The target was a DUF4065 domain-containing protein from Campylobacterales. Its site was a mostly helical surface where leucines and aromatic residues lay among charged side chains, and the binder was a 121-residue nanobody.

Target sequence: MEILSIVAYFVKNSKIQLTKGRLNKLVYLADWKFSLDYNKQISKINWKFNHYGPYVDDIENSIVNDSLNRFEIVADTTYFGSQKYIIKMKQDLNFSLPNNEEKRVLDLIIELTDELNWTDFINLVYSTYPIKVTSRGDIMDLVKLSKEYKNTKR

Starting nanobody: QVQLQESGGGLVQPGGSLRLSCAASGFTFSKYIMYWVRQAPEKGLEWVSVILSSDGSTYYADSVKGRFTVSRDNAKNTLYLQMNSLKPEDAAQYYCAKITPSDIFSLDAVRGQGTQVTVSS

The two are predicted to dock like this:
């Protein structure tokens, strides 16, 4: 799936507002789950474990470079006074639909995570195998890691 | 503490039907996503069906879509799998599983002992 079509699916079908940070982790979880189940990612993102966890600039860059301006990034202030950036959809236009396998994984992730607070959501993300075995600063090849992980479960 | 007991397997001819049951205890059944998975000889676990806790939405593997129906009875703490138009490739040990968020990303779901489904002419 194209990055913006994945973003559109999450923003449209989640019952909560999605921050830039939460959205990055949702796409990571989708690519990890899809790699476990189908030996490929939903996206073509090359994931990296950096200072912000599983994070890439690809998602924000895709939104900013969208010639149709279908999304906006809205700055807001948390209860504790820090800034957060909310991703909102302005137009539901020309996004590809997920196939059956992609839809199942995306819907499962939404169902499992929408009611998690930030602390529980981050704990979920950091409990995943790629985060546990990758040094900070390194690339996470999710397809390769999914095969490695499944071999440890034999 | 968490206990899952599958039943209703057996021998059936191709095109036949079976209904599997999973009796659950030791947790608040209605709060959890429930899964059916299966394992054929010399194969890994294969996802079959899932039923969500929030709205009861159901999802199926492509290999069983249109032939299998998952359902739940929260009053009886029981999960069901209605299997119609059975094929030889459906022969497997069938398990129900209780799913937490971490389980789907770690493949570590709690499951029962399973029930055998055999399809032969």
């Amino acid at each position: 799936m194209e990055i913006l079509s994945i973003v559109a699916y999450f923003v449209k079908n989640s019952k909560i507002q999605l921050t830039k940070g939460r959205l990055n982790k949702l796409v990571y979880l989708a690519d990890w789950k899809f790699s476990l189940d189908y030996n490929k990612q939903i996206s073509k993102i090359n994931w990296k474990f950096n200072h912000y966890g599983p994070y890439v600039d690809d998602i924000e860059n895709s939104i900013v470079n969208d010639s149709l301006n279908r999304f906006e990034i809205v700055a807001d202030t948390t209860y504790f006074g820090s800034q957060k950036y909310i991703i909102k959809m302005k137009q539901d236009l020309n996004f590809s639909l997920p196939n059956n396998e992609e839809k199942r994984v995306l819907d499962l992730i939404i169902e499992l995570t929408d009611e998690l607070n930030w602390t529980d959501f981050i704990n979920l993300v950091y409990s995943t195998y790629p985060i546990k075995v990758t040094s900070r600063g390194d690339i996470m090849d999710l397809v390769k890691l999914s095969k490695e992980y499944k071999n440890t479960k034999r | 503490q968490v206990q899952l007991q599958e039943s209703g397997g057996g021998l059936v001819q191709p095109g036949g039907s079976l209904r599997l049951s999973c009796a659950a205890s030791g947790f608040t059944f209605s709060k959890y996503i429930m899964y059916w998975v299966r394992q054929a000889p010399e194969k890994g676990l294969e996802w079959v069906s899932v039923i969500l806790s929030s709205d009861g939405s159901t999802y199926y593997a492509d290999s069983v879509k249109g032939r299998f129906t998952v359902s739940r009875d929260n009053a009886k703490n029981t999960l069901y799998l209605q299997m119609n138009s059975l094929k030889p490739e459906d022969a497997a040990q069938y398990y129900c599983a209780k799913i937490t968020p971490s389980d789907i990303f770690s493949l570590d779901a709690v499951r029962g002992q399973g029930t055998q489904v055999t399809v032969s002419s």

All complexes were modelled, and every binding outcome was predicted from them rather than measured. Numbering ran sequentially along each chain, not by an antibody scheme. Each mutant was built on and compared with the best design so far, called the reference.

The first mutant changed I to L at position 99, in CDR3, where the isoleucine had no stable contact with the target. Carrying this edit, the modelled complex appeared more stable than the starting one, and it became the reference. The leucine reached the target's L112, so moving the side chain's branch outward probably extended the hydrophobic contact.

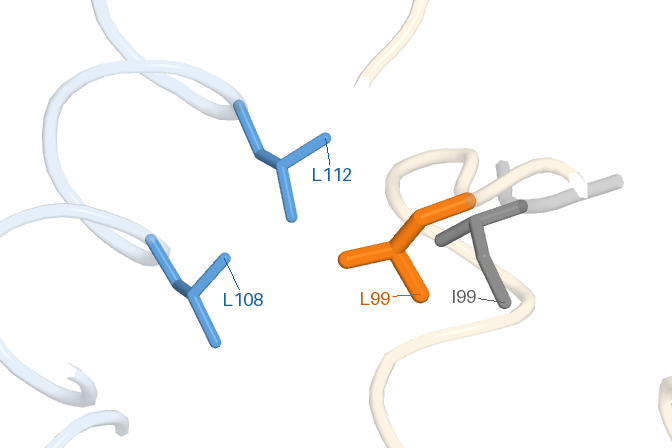
I to L at position 99, with the old side chain in gray, the new one in orange and the target's L108 and L112 in blue. Each close-up shows one of several predicted models, with close polar atoms joined by dashes; a bond that most other predictions lack is treated as absent in the text.

In CDR1, Y to G at position 35 removed a ring that only grazed the target's K33 and R104. Should the binder carry this edit, its affinity was predicted to fall steeply. No reliable binding pose emerged. Such light contacts hardly explained the loss, though the ring may have supported the neighbouring binder loops.

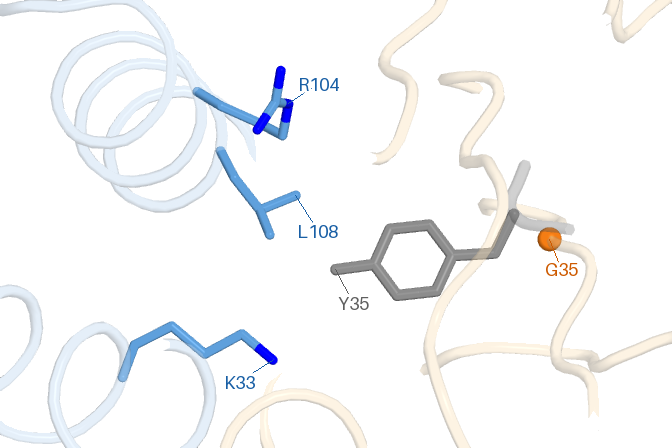
Y to G at position 35, with the target's K33, R104 and L108.

The edit L to I at position 52 altered a CDR2 residue that brushed the target's D107, L108 and E111. This mutant was expected to leave the binder far less able to bind, and it could not be placed with confidence. Branching next to the backbone may have distorted the loop.

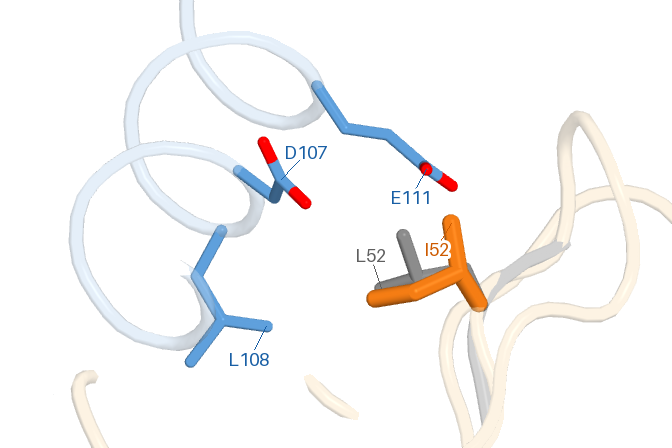
L to I at position 52, laid onto the reference pose beside the target's D107, L108 and E111.

In CDR3, F to R at position 105 replaced a ring nestled among the target's L29, W32, K33, L36, I109, L124 and T128. The predicted effect on binding was severely detrimental. No convincing complex formed, plausibly because this largely nonpolar pocket could not compensate for burying a charge.

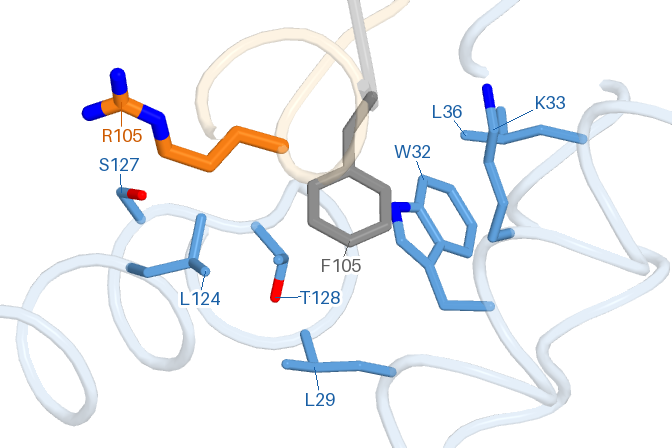
F to R at position 105, with target residues including L29, W32, L36 and L124.

With Y to D at position 59, CDR2 gave up a tyrosine that hydrogen-bonded to the target's K103 and D107 and lay against its R104. Once this edit was made, binding was expected to decrease sharply relative to the reference. The pose was uncertain. Aspartate probably lacked the ring's reach and brought a like charge near the target's D107.

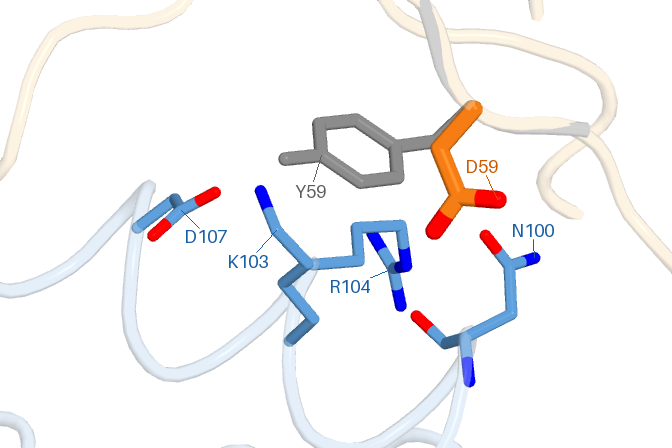
Y to D at position 59, laid onto the reference pose beside the target's K103, R104 and D107.

Also in CDR2, S to R at position 54 replaced a serine hydrogen-bonded to the target's E111. With arginine there, the modelled complex appeared more stable than the reference, and the edit was kept. The new residue lay against the target's K15, E111 and D114, with a backbone hydrogen bond to E111 and a salt bridge to D114. Reaching that second acidic residue likely drove the gain.

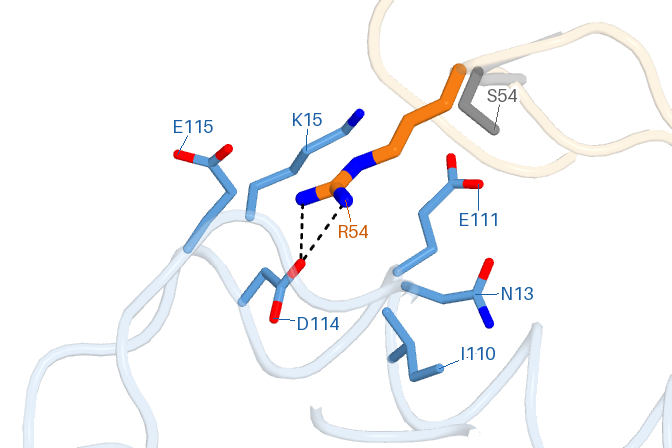
S to R at position 54, with target residues including K15, E111 and D114.

One mutant combined R to S at position 54 with F to L at position 105, changing both the partner of the target's D114 and the ring in the nonpolar pocket. Should the binder carry both, its predicted affinity would fall far. The serine bonded only to the target's E111, while the leucine stayed in the pocket but missed its K33, L36 and I109. The lost salt bridge and the poorer filling could each have contributed.

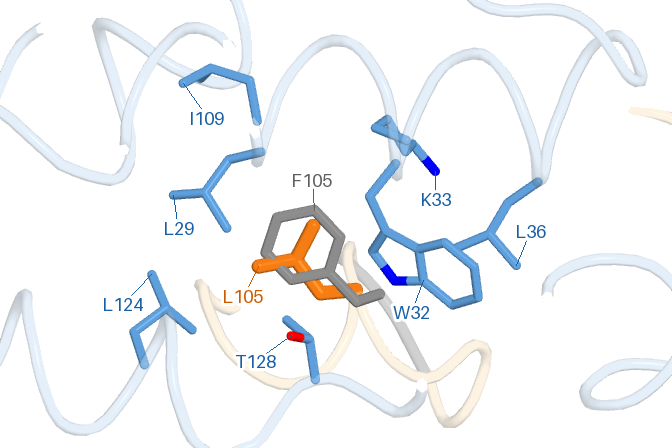
F to L at position 105, with target residues including L29, W32, K33 and L36.

The edit P to L at position 101 changed a CDR3 proline resting on the target's L112, L116 and L124. It was predicted to leave the binder less able to bind. Leucine touched the same residues, but the binder's I104 lost the target's I109, suggesting that proline's rigidity had helped shape the loop.

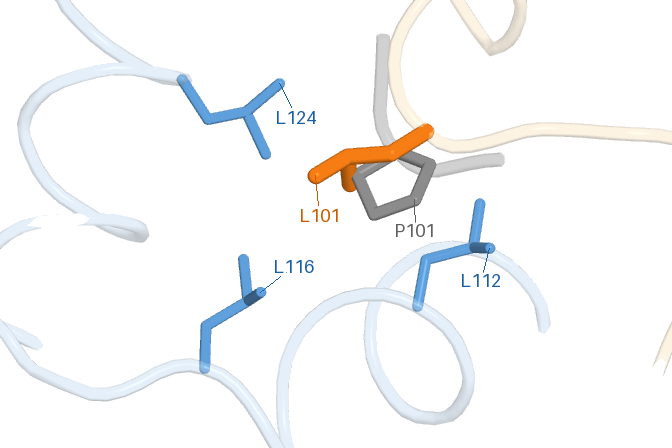
P to L at position 101, with the target's L112, L116 and L124.

In CDR1, I to R at position 33 replaced a side chain seated against the target's L108, E111 and L112. The computed effect on binding was strongly detrimental, and no dependable pose was found. Despite the nearby glutamate, arginine was probably too long and polar for a spot flanked by leucines.

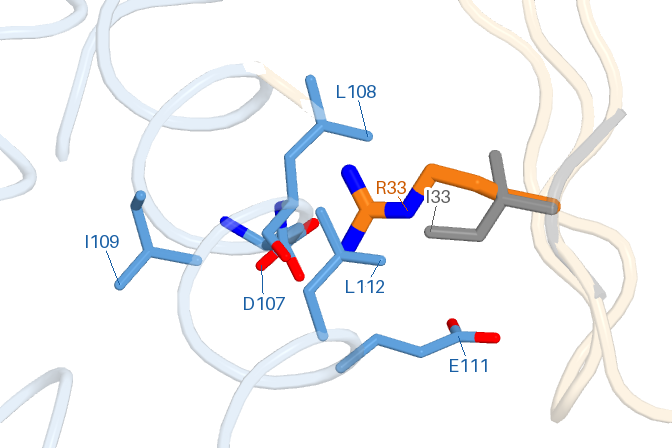
I to R at position 33, laid onto the reference pose near the target's L108, E111 and L112.

The edit S to R at position 53 changed a CDR2 serine that hydrogen-bonded to the target's E111 through both backbone and side chain. With it in place, binding was expected to decrease greatly. Arginine formed salt bridges with the target's E111 and E115, yet the binder's I104 and F105 lost the target's I109 and L36, respectively. Its bulk may have shifted the binder at the expense of hydrophobic packing.

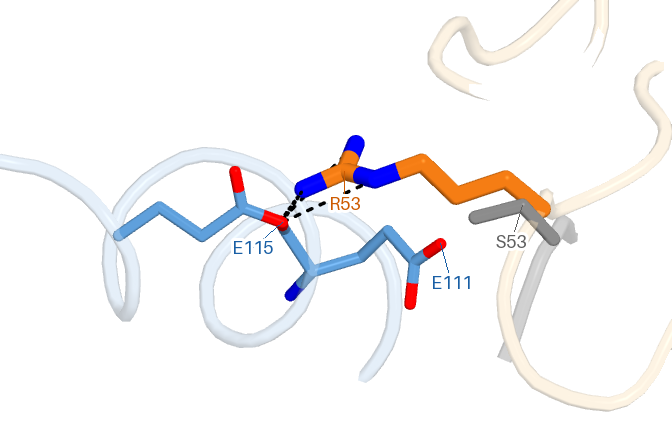
S to R at position 53, with the target's E111 and E115.

Another mutant paired S to R at position 53 with Y to A at position 59, replacing side chains bonded to the target's E111 and to its K103 and D107. Carrying both, the modelled complex appeared far less stable than the reference. Its geometry was unresolved. Since the arginine had fared badly alone, the alanine's share could not be judged.

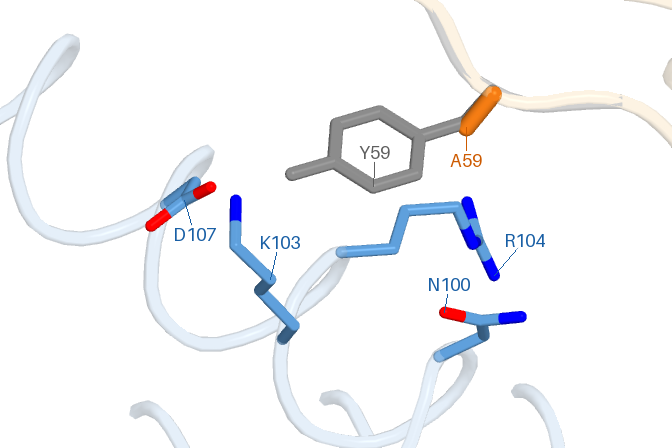
Y to A at position 59, laid onto the reference pose beside the target's K103, R104 and D107.

Next, L to Y at position 52 came with S to I at position 106, in CDR3. The leucine had leaned on the target's D107, and the serine had skimmed its Y149. Should the binder carry this pair, its affinity was predicted to drop steeply. Tyrosine met the target's D107 and L108 and hydrogen-bonded to its R104 backbone, while isoleucine settled against its Y149. These added contacts did not explain the loss, and neither edit was tested alone.

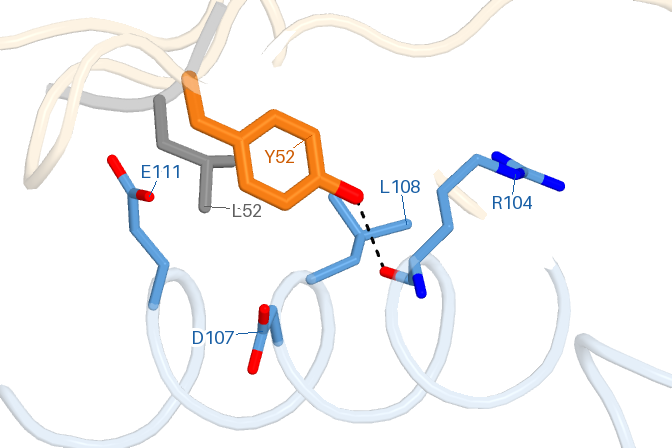
L to Y at position 52, with the target's R104, D107, L108 and E111.

In CDR3, I to L at position 104 altered a residue touching the target's K33, L108, I109 and L112, with a backbone hydrogen bond to K33. This mutant was expected to leave the binder about as able to bind, and the reference stood. Leucine preserved all those contacts, so the site apparently accepted either shape.

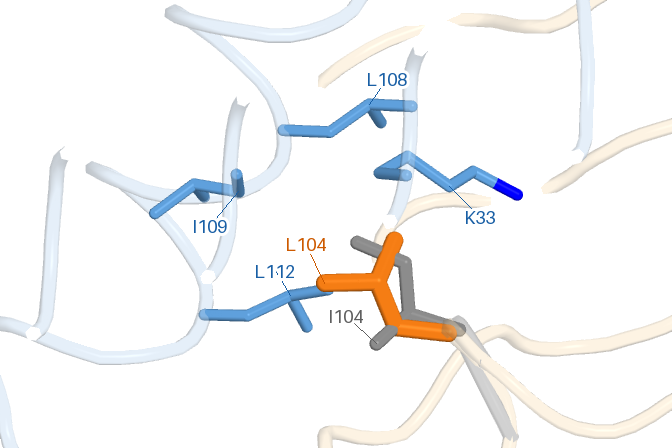
I to L at position 104, with the target's K33, L108, I109 and L112.

The edit L to F at position 52 put a ring in place of the leucine beside the target's D107. Its predicted effect on binding was roughly neutral, and it was not kept. Phenylalanine also reached the target's L108, but the binder's Y59 stopped resting on the target's K103, perhaps cancelling any benefit.

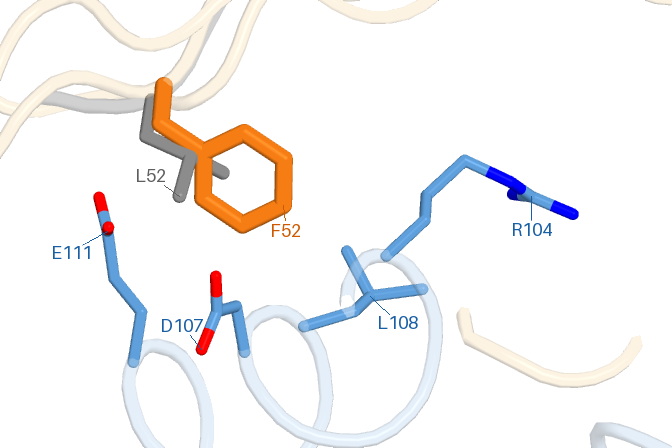
L to F at position 52, with the target's R104, D107, L108 and E111.

S to H at position 53 was combined with D to E at position 108, in CDR3. The serine had bonded to the target's E111, and the aspartate had formed a salt bridge with its K153. Once both were made, binding was expected to decrease relative to the reference. Each new residue kept its partner, but the binder's L52 and I104 lost the target's D107 and I109, respectively. Crowding by histidine was a possible cause, though the edits were not separated.

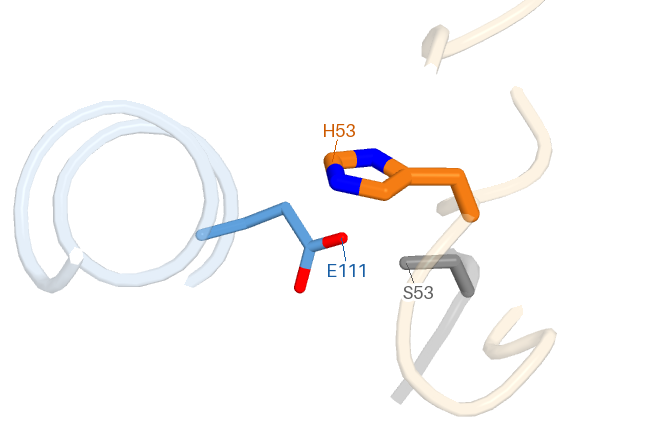
S to H at position 53, with the target's E111.

Another pairing joined S to A at position 53, beside the target's E111, with I to L at position 104, against its K33, L108, I109 and L112. Carrying these edits, the modelled complex appeared more stable than the reference, and both were kept. Alanine retained only the backbone hydrogen bond, and leucine reproduced the old contacts. Because the leucine alone had been neutral, the gain probably came from the small alanine or from the combination.

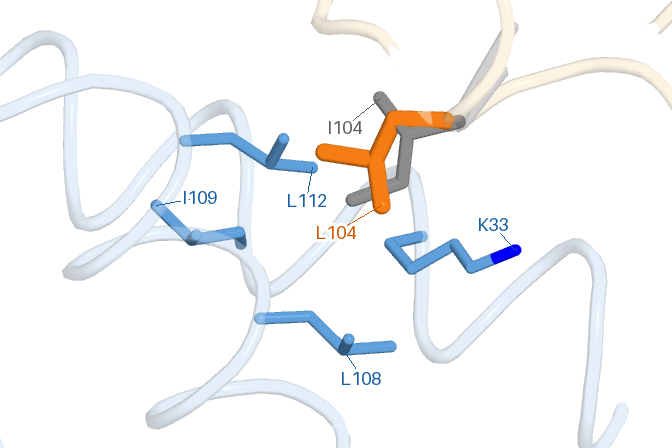
I to L at position 104 in the paired mutant, with the target's K33, L108, I109 and L112.

V to R at position 50, in CDR2, came with F to Y at position 105. The valine had scarcely reached the target's L108, while the phenylalanine occupied the nonpolar pocket. Should the binder carry both, its computed affinity would fall sharply. No trustworthy pose remained. A bulky charge near the target's L108 or a buried hydroxyl in the pocket could have been responsible.

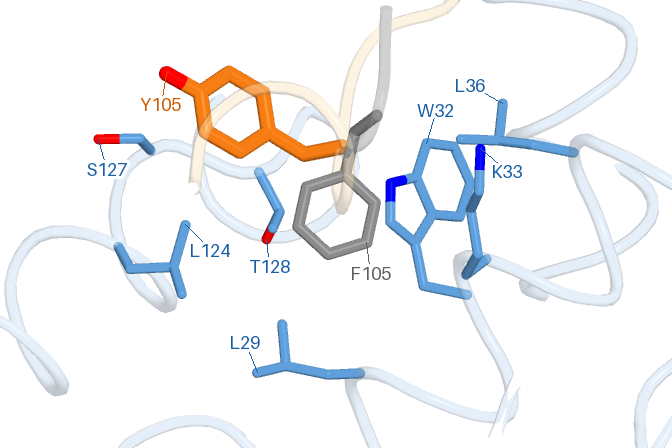
F to Y at position 105, with target residues including L29, W32, L124 and T128.

S to T at position 57, in CDR2, was paired with A to P at position 109, in CDR3. Neither old residue had a lasting contact with the target. This mutant was predicted to leave the binder better able to bind, and it became the reference. The new residues also made no steady contact, so the interface offered no explanation, although either might have stiffened its loop.

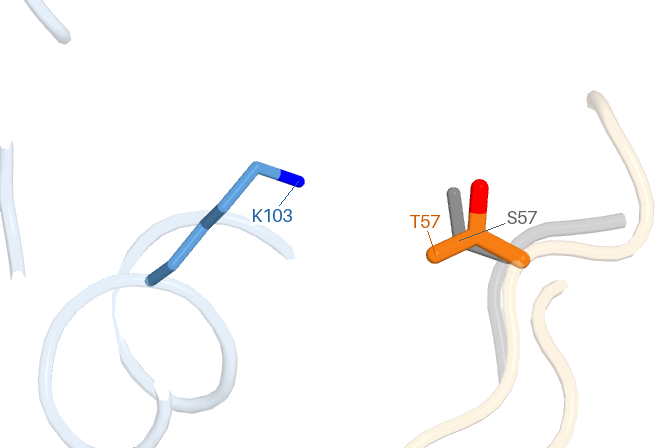
S to T at position 57, with the target's K103.

That mutant was the best overall, differing from the start by binder residues A53, R54, T57, L99, L104 and P109. It had a confidently modelled interface and was predicted to bind far better than the starting nanobody.

Final nanobody: QVQLQESGGGLVQPGGSLRLSCAASGFTFSKYIMYWVRQAPEKGLEWVSVILARDGTTYYADSVKGRFTVSRDNAKNTLYLQMNSLKPEDAAQYYCAKLTPSDLFSLDPVRGQGTQVTVSS

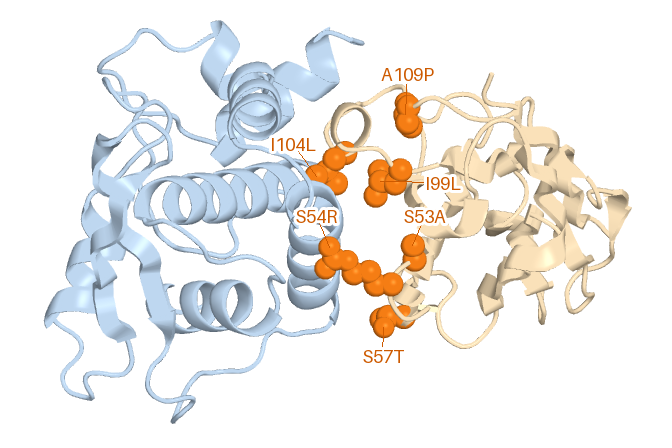
The whole final complex, with the target in pale blue, the binder in pale orange and the side chains that differ from the start as orange spheres.

Taken together, the predictions favored a hydrophobic centre supplied mainly by CDR3. The binder's F105 filled the pocket around the target's L29, W32 and L124, while its I33, L99, P101 and either leucine or isoleucine at 104 covered the patch around the target's L108 and L112. Along the charged edge, the preferred binder residues were tyrosine at 59 facing the target's K103 and D107, arginine at 54 reaching its D114, and a small residue at 53 keeping the backbone bond to its E111. Binder position 52 took leucine or phenylalanine, and Y35 was worth retaining despite its sparse contacts.

The predictions argued against arginine at binder positions 33 and 105, bulk at 53, isoleucine at 52, aspartate at 59, glycine at 35 and leucine in place of P101. Added salt bridges appeared to help only where the hydrophobic centre stayed intact.